The starting design is a nanobody (VHH) modelled against a bacterial HIT domain-containing protein, meeting it through CDR3 and parts of CDR1, CDR2 and the framework. All structures and binding effects here are computed predictions, not measurements.

Target sequence: MTTFQLHPQLLAECHQLGRLSHCQLLLHKNAAVLWFILVPDTEITDLLELPPEEAQAVLEECRQVARYIKQQAGYAKINFGAIGNLVPQLHLHVIGRRPEDPCWPQPVWGHLKAQEGYADRDIAAIKTAVLEVGE

Starting design: EVQLVESGGGLVQAGGSLRLFCAASGFTVSDYHMAWLRQAPGKRREWVALITTEGTLGYADSVKDRFTISRDNAKNTVSLQMNSLKPEDTAIYFCARVENLEVALWGQGTQVTVSS

This is the structural model for those sequences.
């Protein structure tokens, strides 16, 4: 019997915001961009290999996070991806982007050099807002 | 120049120990998450161990309780103590500076060979 656990690198680089129905919700610690990570409770390492119903449910939770990013946090663009070259545990990136961010128009992977932190109260506010965006 | 240089690899019998060193130049190791990865013949490069800027340690299940990552801020190095070595630990071991869940800088690697 295996208990779901987050990869240590994800724990090191992310704040844990809580749990959605299918995914653990993380916030990347680098506040230079608004960067959420969803970790489905699965041993499968590639999104495109998930059973279709599970993949759909996971993507709906990514859409919930995207609604927060656009509607409440005011970003106009979402970058979405699944990479897994360093951390093979399946994790899905949902990132708010705008022309003012430090690496626009490049993707954050390989290009984001700026580093900023979140204040604790900002983390708490984000957690409340994003987890309470139900439907 | 920004560099990572690994050393300490070699041939060792199963059950033995080895200590790897990673010397950093051009940046301070305690300012970044640092990791060890390894690549066995015919396999993809895999994460082995991590030390965070705060000093928190993480290990792959396959090496937990046998390997210890550490950092020497005075010498600007990261080390990997490898005990109870097994033939499956045979690989090229790489030191890495990690930024934003990606490797930002690799060393050249050091070969570890564990014979039975």
């Amino acid at each position: 019997m295996t208990t779901f656990q987050l990869h240590p690198q994800l724990l090191a680089e992310c704040h844990q915001l809580g749990r959605l129905s299918h995914c653990q919700l993380l916030l990347h610690k680098n506040a230079a961009v608004l960067w959420f990570i969803l970790v489905p409770d699965t041993e499968i390492t590639d999104l495109l290999e998930l059973p279709p119903e599970e993949a759909q449910a996971v993507l709906e939770e990514c859409r919930q996070v995207a609604r927060y990013i656009k509607q409440q946090a005011g970003y106009a663009k979402i970058n979405f991806g699944a990479i897994g070259n360093l951390v093979p545990q399946l994790h899905l990136h949902v990132i708010g982007r705008r022309p003012e961010d430090p690496c626009w128009p490049q993707p954050v992977w390989g290009h984001l050099k700026a580093q900023e932190g979140y204040a604790d109260r900002d983390i708490a506010a984000i957690k409340t807002a994003v987890l309470e965006v139900g439907e | 120049e920004v560099q990572l240089v690994e050393s300490g690899g070699g041939l060792v019998q199963a059950g033995g120990s080895l200590r790897l060193f990673c010397a950093a130049s051009g940046f301070t190791v305690s300012d970044y998450h640092m990791a060890w990865l390894r690549q066995a013949p015919g396999k993809r490069r895999e994460w082995v161990a991590l030390i965070t800027t705060e000093g928190t340690l993480g290990y792959a299940d396959s090496v937990k309780d046998r390997f210890t990552i550490s950092r020497d801020n005075a010498k600007n190095t990261v080390s990997l103590q490898m005990n109870s070595l097994k033939p499956e630990d045979t690989a090229i071991y790489f030191c890495a500076r990690v930024e934003n869940l990606e490797v930002a800088l690799w060393g050249q690697g050091t070969q570890v060979t564990v014979s039975s």

Numbering runs sequentially along each chain, not by an antibody scheme. The binder's H33, W47 and L50 lie along target residues H7 to E13, a largely helical stretch. Its L37 and V98 rest against target loop residue L86. In CDR3, L101 sits between the target's helix and strand residue H28, while N100 and E102 reach the target loop spanning W109 to L112. This design is the current lead as we begin.

Q: Would dropping the CDR3 replacement L101F from the panel mean missing a better binder?

A: No, drop it; predicted binding declines sharply. Leucine nestles among target Q9, L10, E13 and H28, and its backbone hydrogen-bonds to E13. With phenylalanine, no reliable binding arrangement emerges. The ring is hydrophobic too, so its size or shape may be the difficulty.

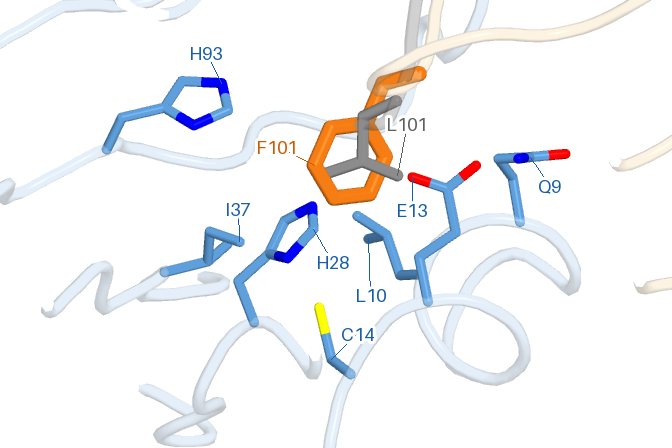
L101F is shown with the old side chain gray, the new one orange, and target residues including Q9, L10, E13 and H28 blue. Dashes in these pictures mark polar contacts in a single prediction; the text goes by what most predictions agree on, which may be fewer bonds.

Q: Does L50Y, in CDR2, represent an improvement in binding?

A: No, a predicted regression. Tyrosine lies against target P8, Q9 and A12, just as leucine does. Elsewhere, the binder's N100 and E102 gain hydrogen bonds to target loops, but its L101 loses target H28. Perhaps the larger ring shifts how the nanobody sits.

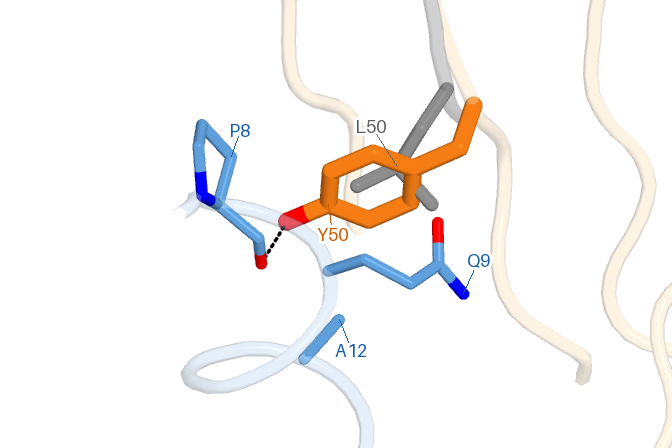
L50Y appears beside target P8, Q9 and A12.

Q: Would L101R be a step backward for this binder?

A: Yes, modelled binding worsens greatly. Leucine's fit between the target's helix and H28 gives way to an uncertain complex. A long, charged side chain probably suits that space poorly, even with the target's acidic E13 nearby.

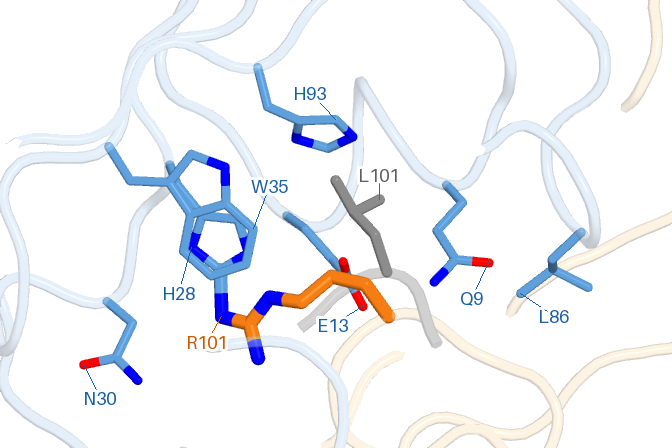
L101R is drawn among target residues including Q9, E13, H28 and W35.

Q: What verdict would you give Y32L, in CDR1?

A: Neutral; predicted binding is flat, and tyrosine stays. Neither side chain keeps a lasting contact with the target, which plausibly explains the indifference.

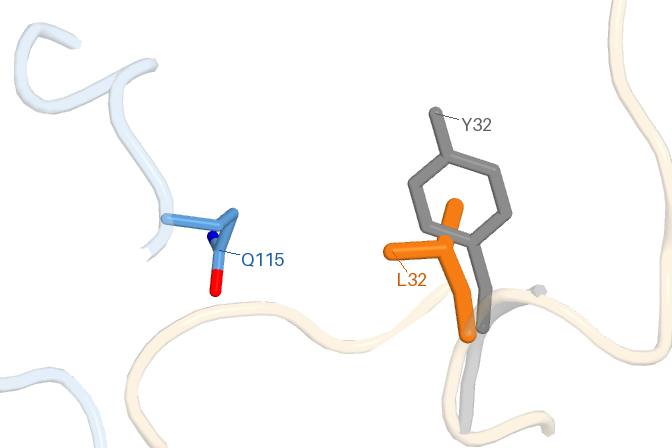
Y32L is shown with target Q115.

Q: Would N100L, in CDR3, bind any differently from the current lead?

A: No, essentially no differently in the prediction, so asparagine stays. Leucine gives up the hydrogen bond to target L112's backbone, keeps E13 and W35, presses against L112 and W109, and adds a backbone hydrogen bond to W109. Its neighbours gain contacts, while binder L37 loses target L86. Gains and losses seem to cancel.

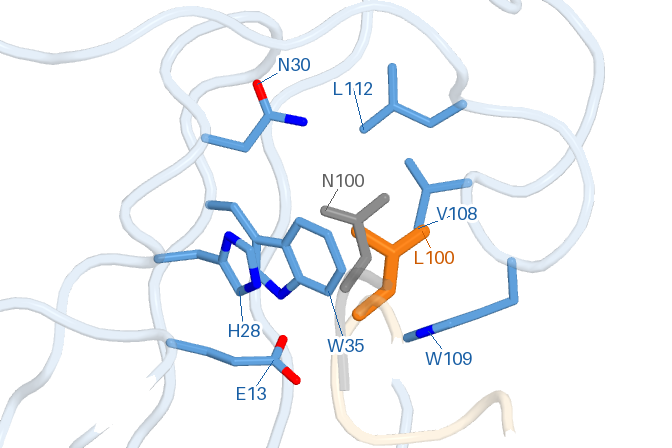
N100L is pictured with target residues including E13, W35, W109 and L112.

Q: If we leave out V98R, in CDR3, do we miss a better binder?

A: No; computed binding declines. Arginine lies against target Q9 instead of L86, and binder L37 also loses L86. New hydrogen bonds from binder E102 to target G84, H91 and H93 apparently cannot offset putting a long, charged group beside a hydrophobic patch.

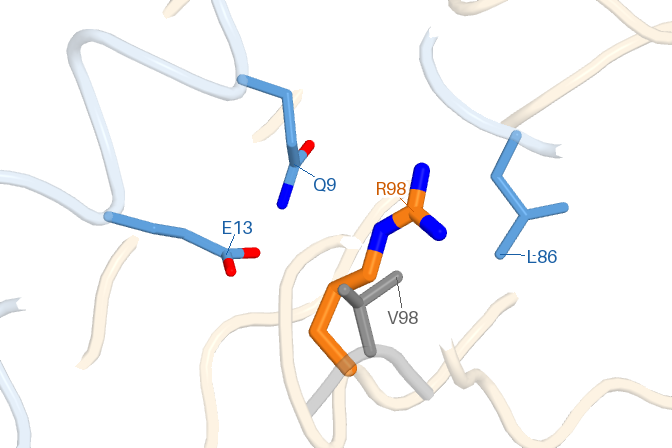
V98R appears with target Q9, E13 and L86.

Q: Is the L50R candidate an improvement?

A: No, a large predicted regression. Leucine covers target P8, Q9 and A12, whereas this candidate cannot be placed with confidence. Proline and alanine offer a nonpolar surface, probably a poor partner for a charge.

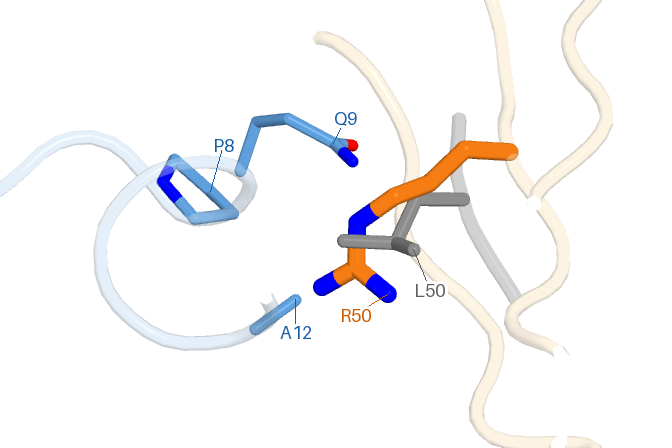
L50R is drawn alongside target P8, Q9 and A12.

Q: Would L101D set the binder back?

A: Yes, expected binding worsens severely. No dependable arrangement replaces leucine's contacts with the target's helix and H28. Aspartate removes hydrophobic surface, and its negative charge may also repel target E13.

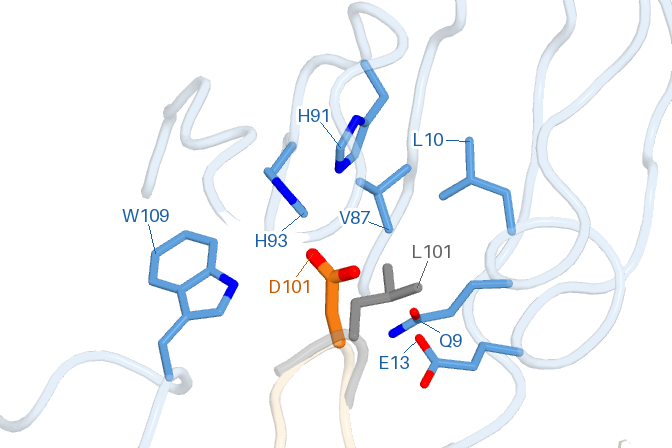
L101D is shown among target residues including Q9, L10, E13 and H93.

Q: What is the verdict on E102P, in CDR3?

A: Very unfavourable; predicted binding falls steeply. Glutamate leans on target W109 and hydrogen-bonds to the backbone of G110, while proline leaves the complex unsettled. Its ring restricts the backbone and may distort CDR3.

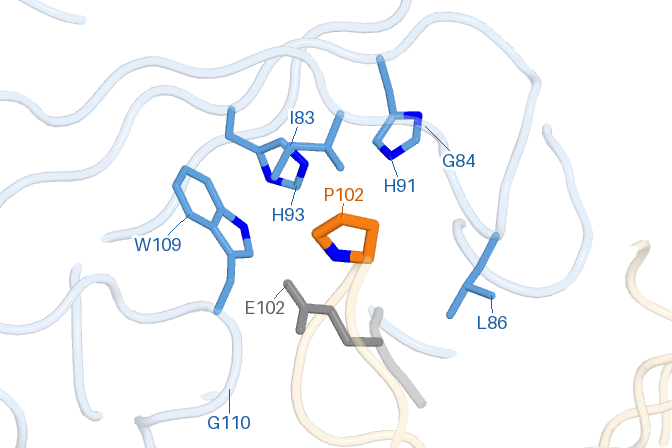
E102P appears with target residues including L86, W109 and G110.

Q: Would H33K, in CDR1, change binding relative to the current lead?

A: Yes, it is predicted to bind far more weakly. Histidine rests against target E13. Lysine might seem a natural partner for that acid, yet no convincing complex forms. The compact ring may matter more than an opposite charge.

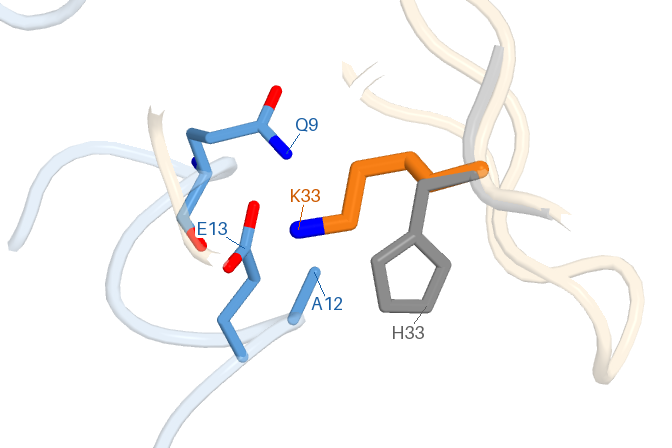
H33K, laid onto the earlier design's pose, is shown with target Q9, A12 and E13.

Q: Would dropping E102S mean missing a better binder?

A: Yes, keep it; it is predicted to bind better and becomes the current lead. Serine gives up glutamate's hold on target W109 and G110, only grazing them and L86, and binder L50 loses target A12. The contacts do not explain the gain, though shedding a charge that is costly to bury might.

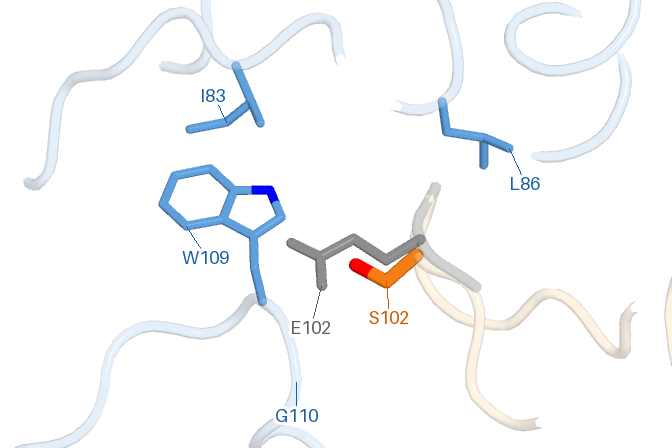
E102S is drawn with target I83, L86, W109 and G110.

Q: Does adding V98T represent an improvement?

A: Yes, a predicted improvement, and it joins E102S in the current lead. Valine at this stage only brushes target Q9, E13 and L86. Threonine hydrogen-bonds to Q9 and settles against L86. Its hydroxyl likely supplies a polar partner without demanding more room.

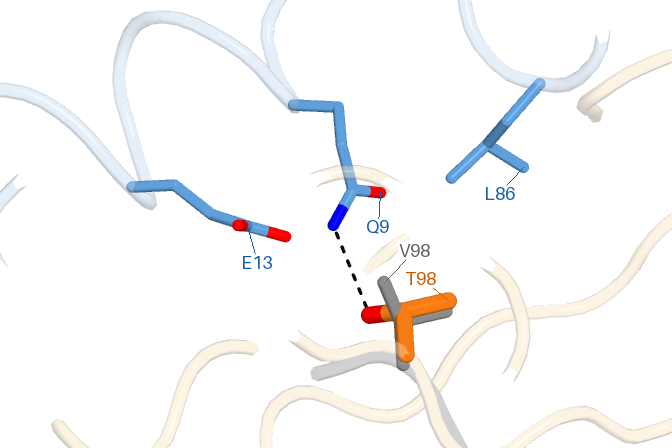
V98T is pictured beside target Q9, E13 and L86.

Q: Would L101A be a step backward?

A: Yes, computed binding worsens dramatically. Leucine still touches target Q9, L10, E13 and H28 in the current lead, but the alanine candidate finds no trustworthy placement. A methyl group is probably too small to fill that space.

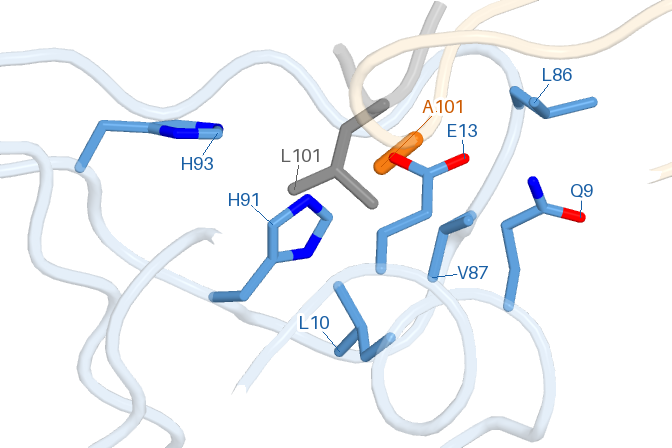
L101A appears among target residues including Q9, L10 and E13.

Q: How would you judge N100G?

A: Unfavourable; predicted binding goes down. Glycine keeps the backbone hydrogen bond to target E13 but loses asparagine's contact with W35 and its hydrogen bonds to N30 and L112. Binder L101 also loses target H28. Since leucine is tolerated in an earlier candidate, the position seems to need a side chain, though not necessarily a polar one.

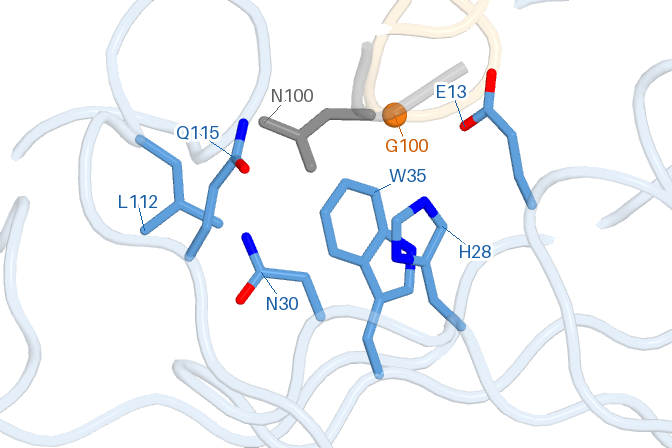
N100G is shown with target residues including E13, N30, W35 and L112.

Q: Would S102W bind any differently from the current lead?

A: Yes, more strongly in the prediction, and it is carried forward with V98T. Where serine hardly reaches the target, tryptophan lies against W109 and G110. Its broad, uncharged ring plausibly suits an aromatic neighbour and the exposed backbone of a glycine.

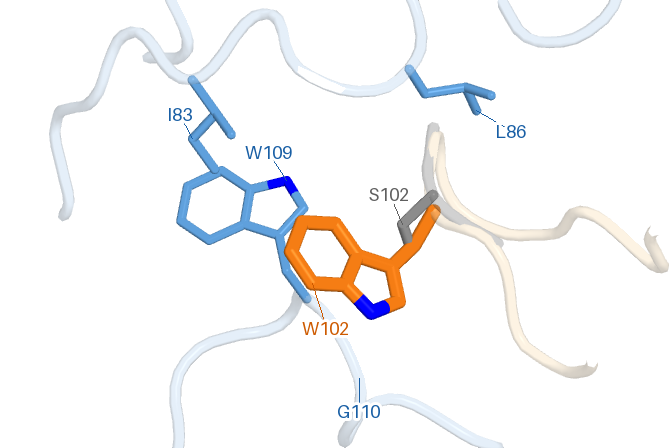
S102W is drawn with target I83, L86, W109 and G110.

Q: Would setting L101Y aside cost us a better binder?

A: No; modelled binding declines sharply. Leucine's seat against the target's helix and H28 is exchanged for no well-defined complex. As with phenylalanine, an aromatic ring may simply not fit.

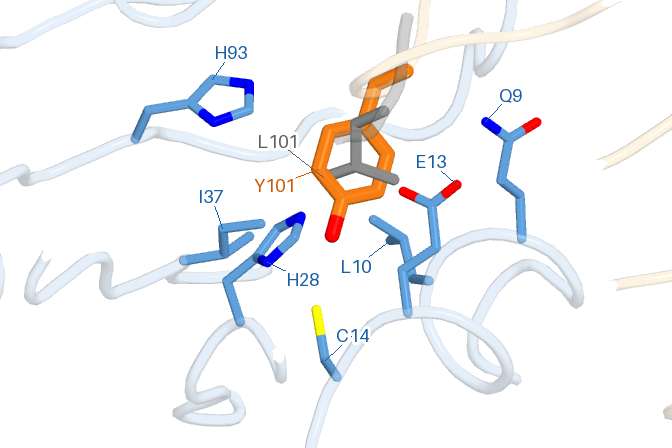
L101Y appears among target residues including Q9, L10, E13 and H28.

The best design carries V98T and E102W, the latter reached by way of serine. It is predicted to bind far better than the starting design, with a confidently modelled interface.

Final design: EVQLVESGGGLVQAGGSLRLFCAASGFTVSDYHMAWLRQAPGKRREWVALITTEGTLGYADSVKDRFTISRDNAKNTVSLQMNSLKPEDTAIYFCARTENLWVALWGQGTQVTVSS

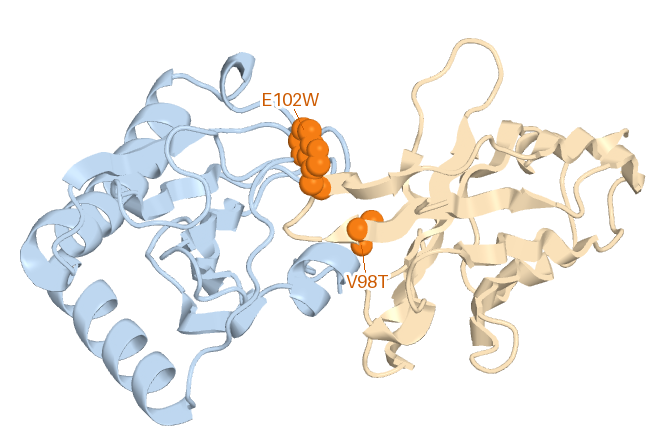
The whole final complex shows the target pale blue, the binder pale orange, and the side chains of V98T and E102W as orange spheres.

So what does this target want from a binder? The predictions favour leucine at 101, seated against target Q9, L10, E13 and H28. Around it, they favour a small hydrogen-bonding threonine at 98 facing target Q9, a side chain at 100 that reaches target W35 (asparagine or leucine), and tryptophan at 102 against target W109 and G110. The binder's H33 and L50 hold the target's helix, together with W47, which is untested here.

The predictions argue against aromatic, charged or tiny replacements at 101, lysine at 33, tyrosine or arginine at 50, arginine at 98, glycine at 100 and proline at 102. On this surface, they favour uncharged side chains sized to the space available.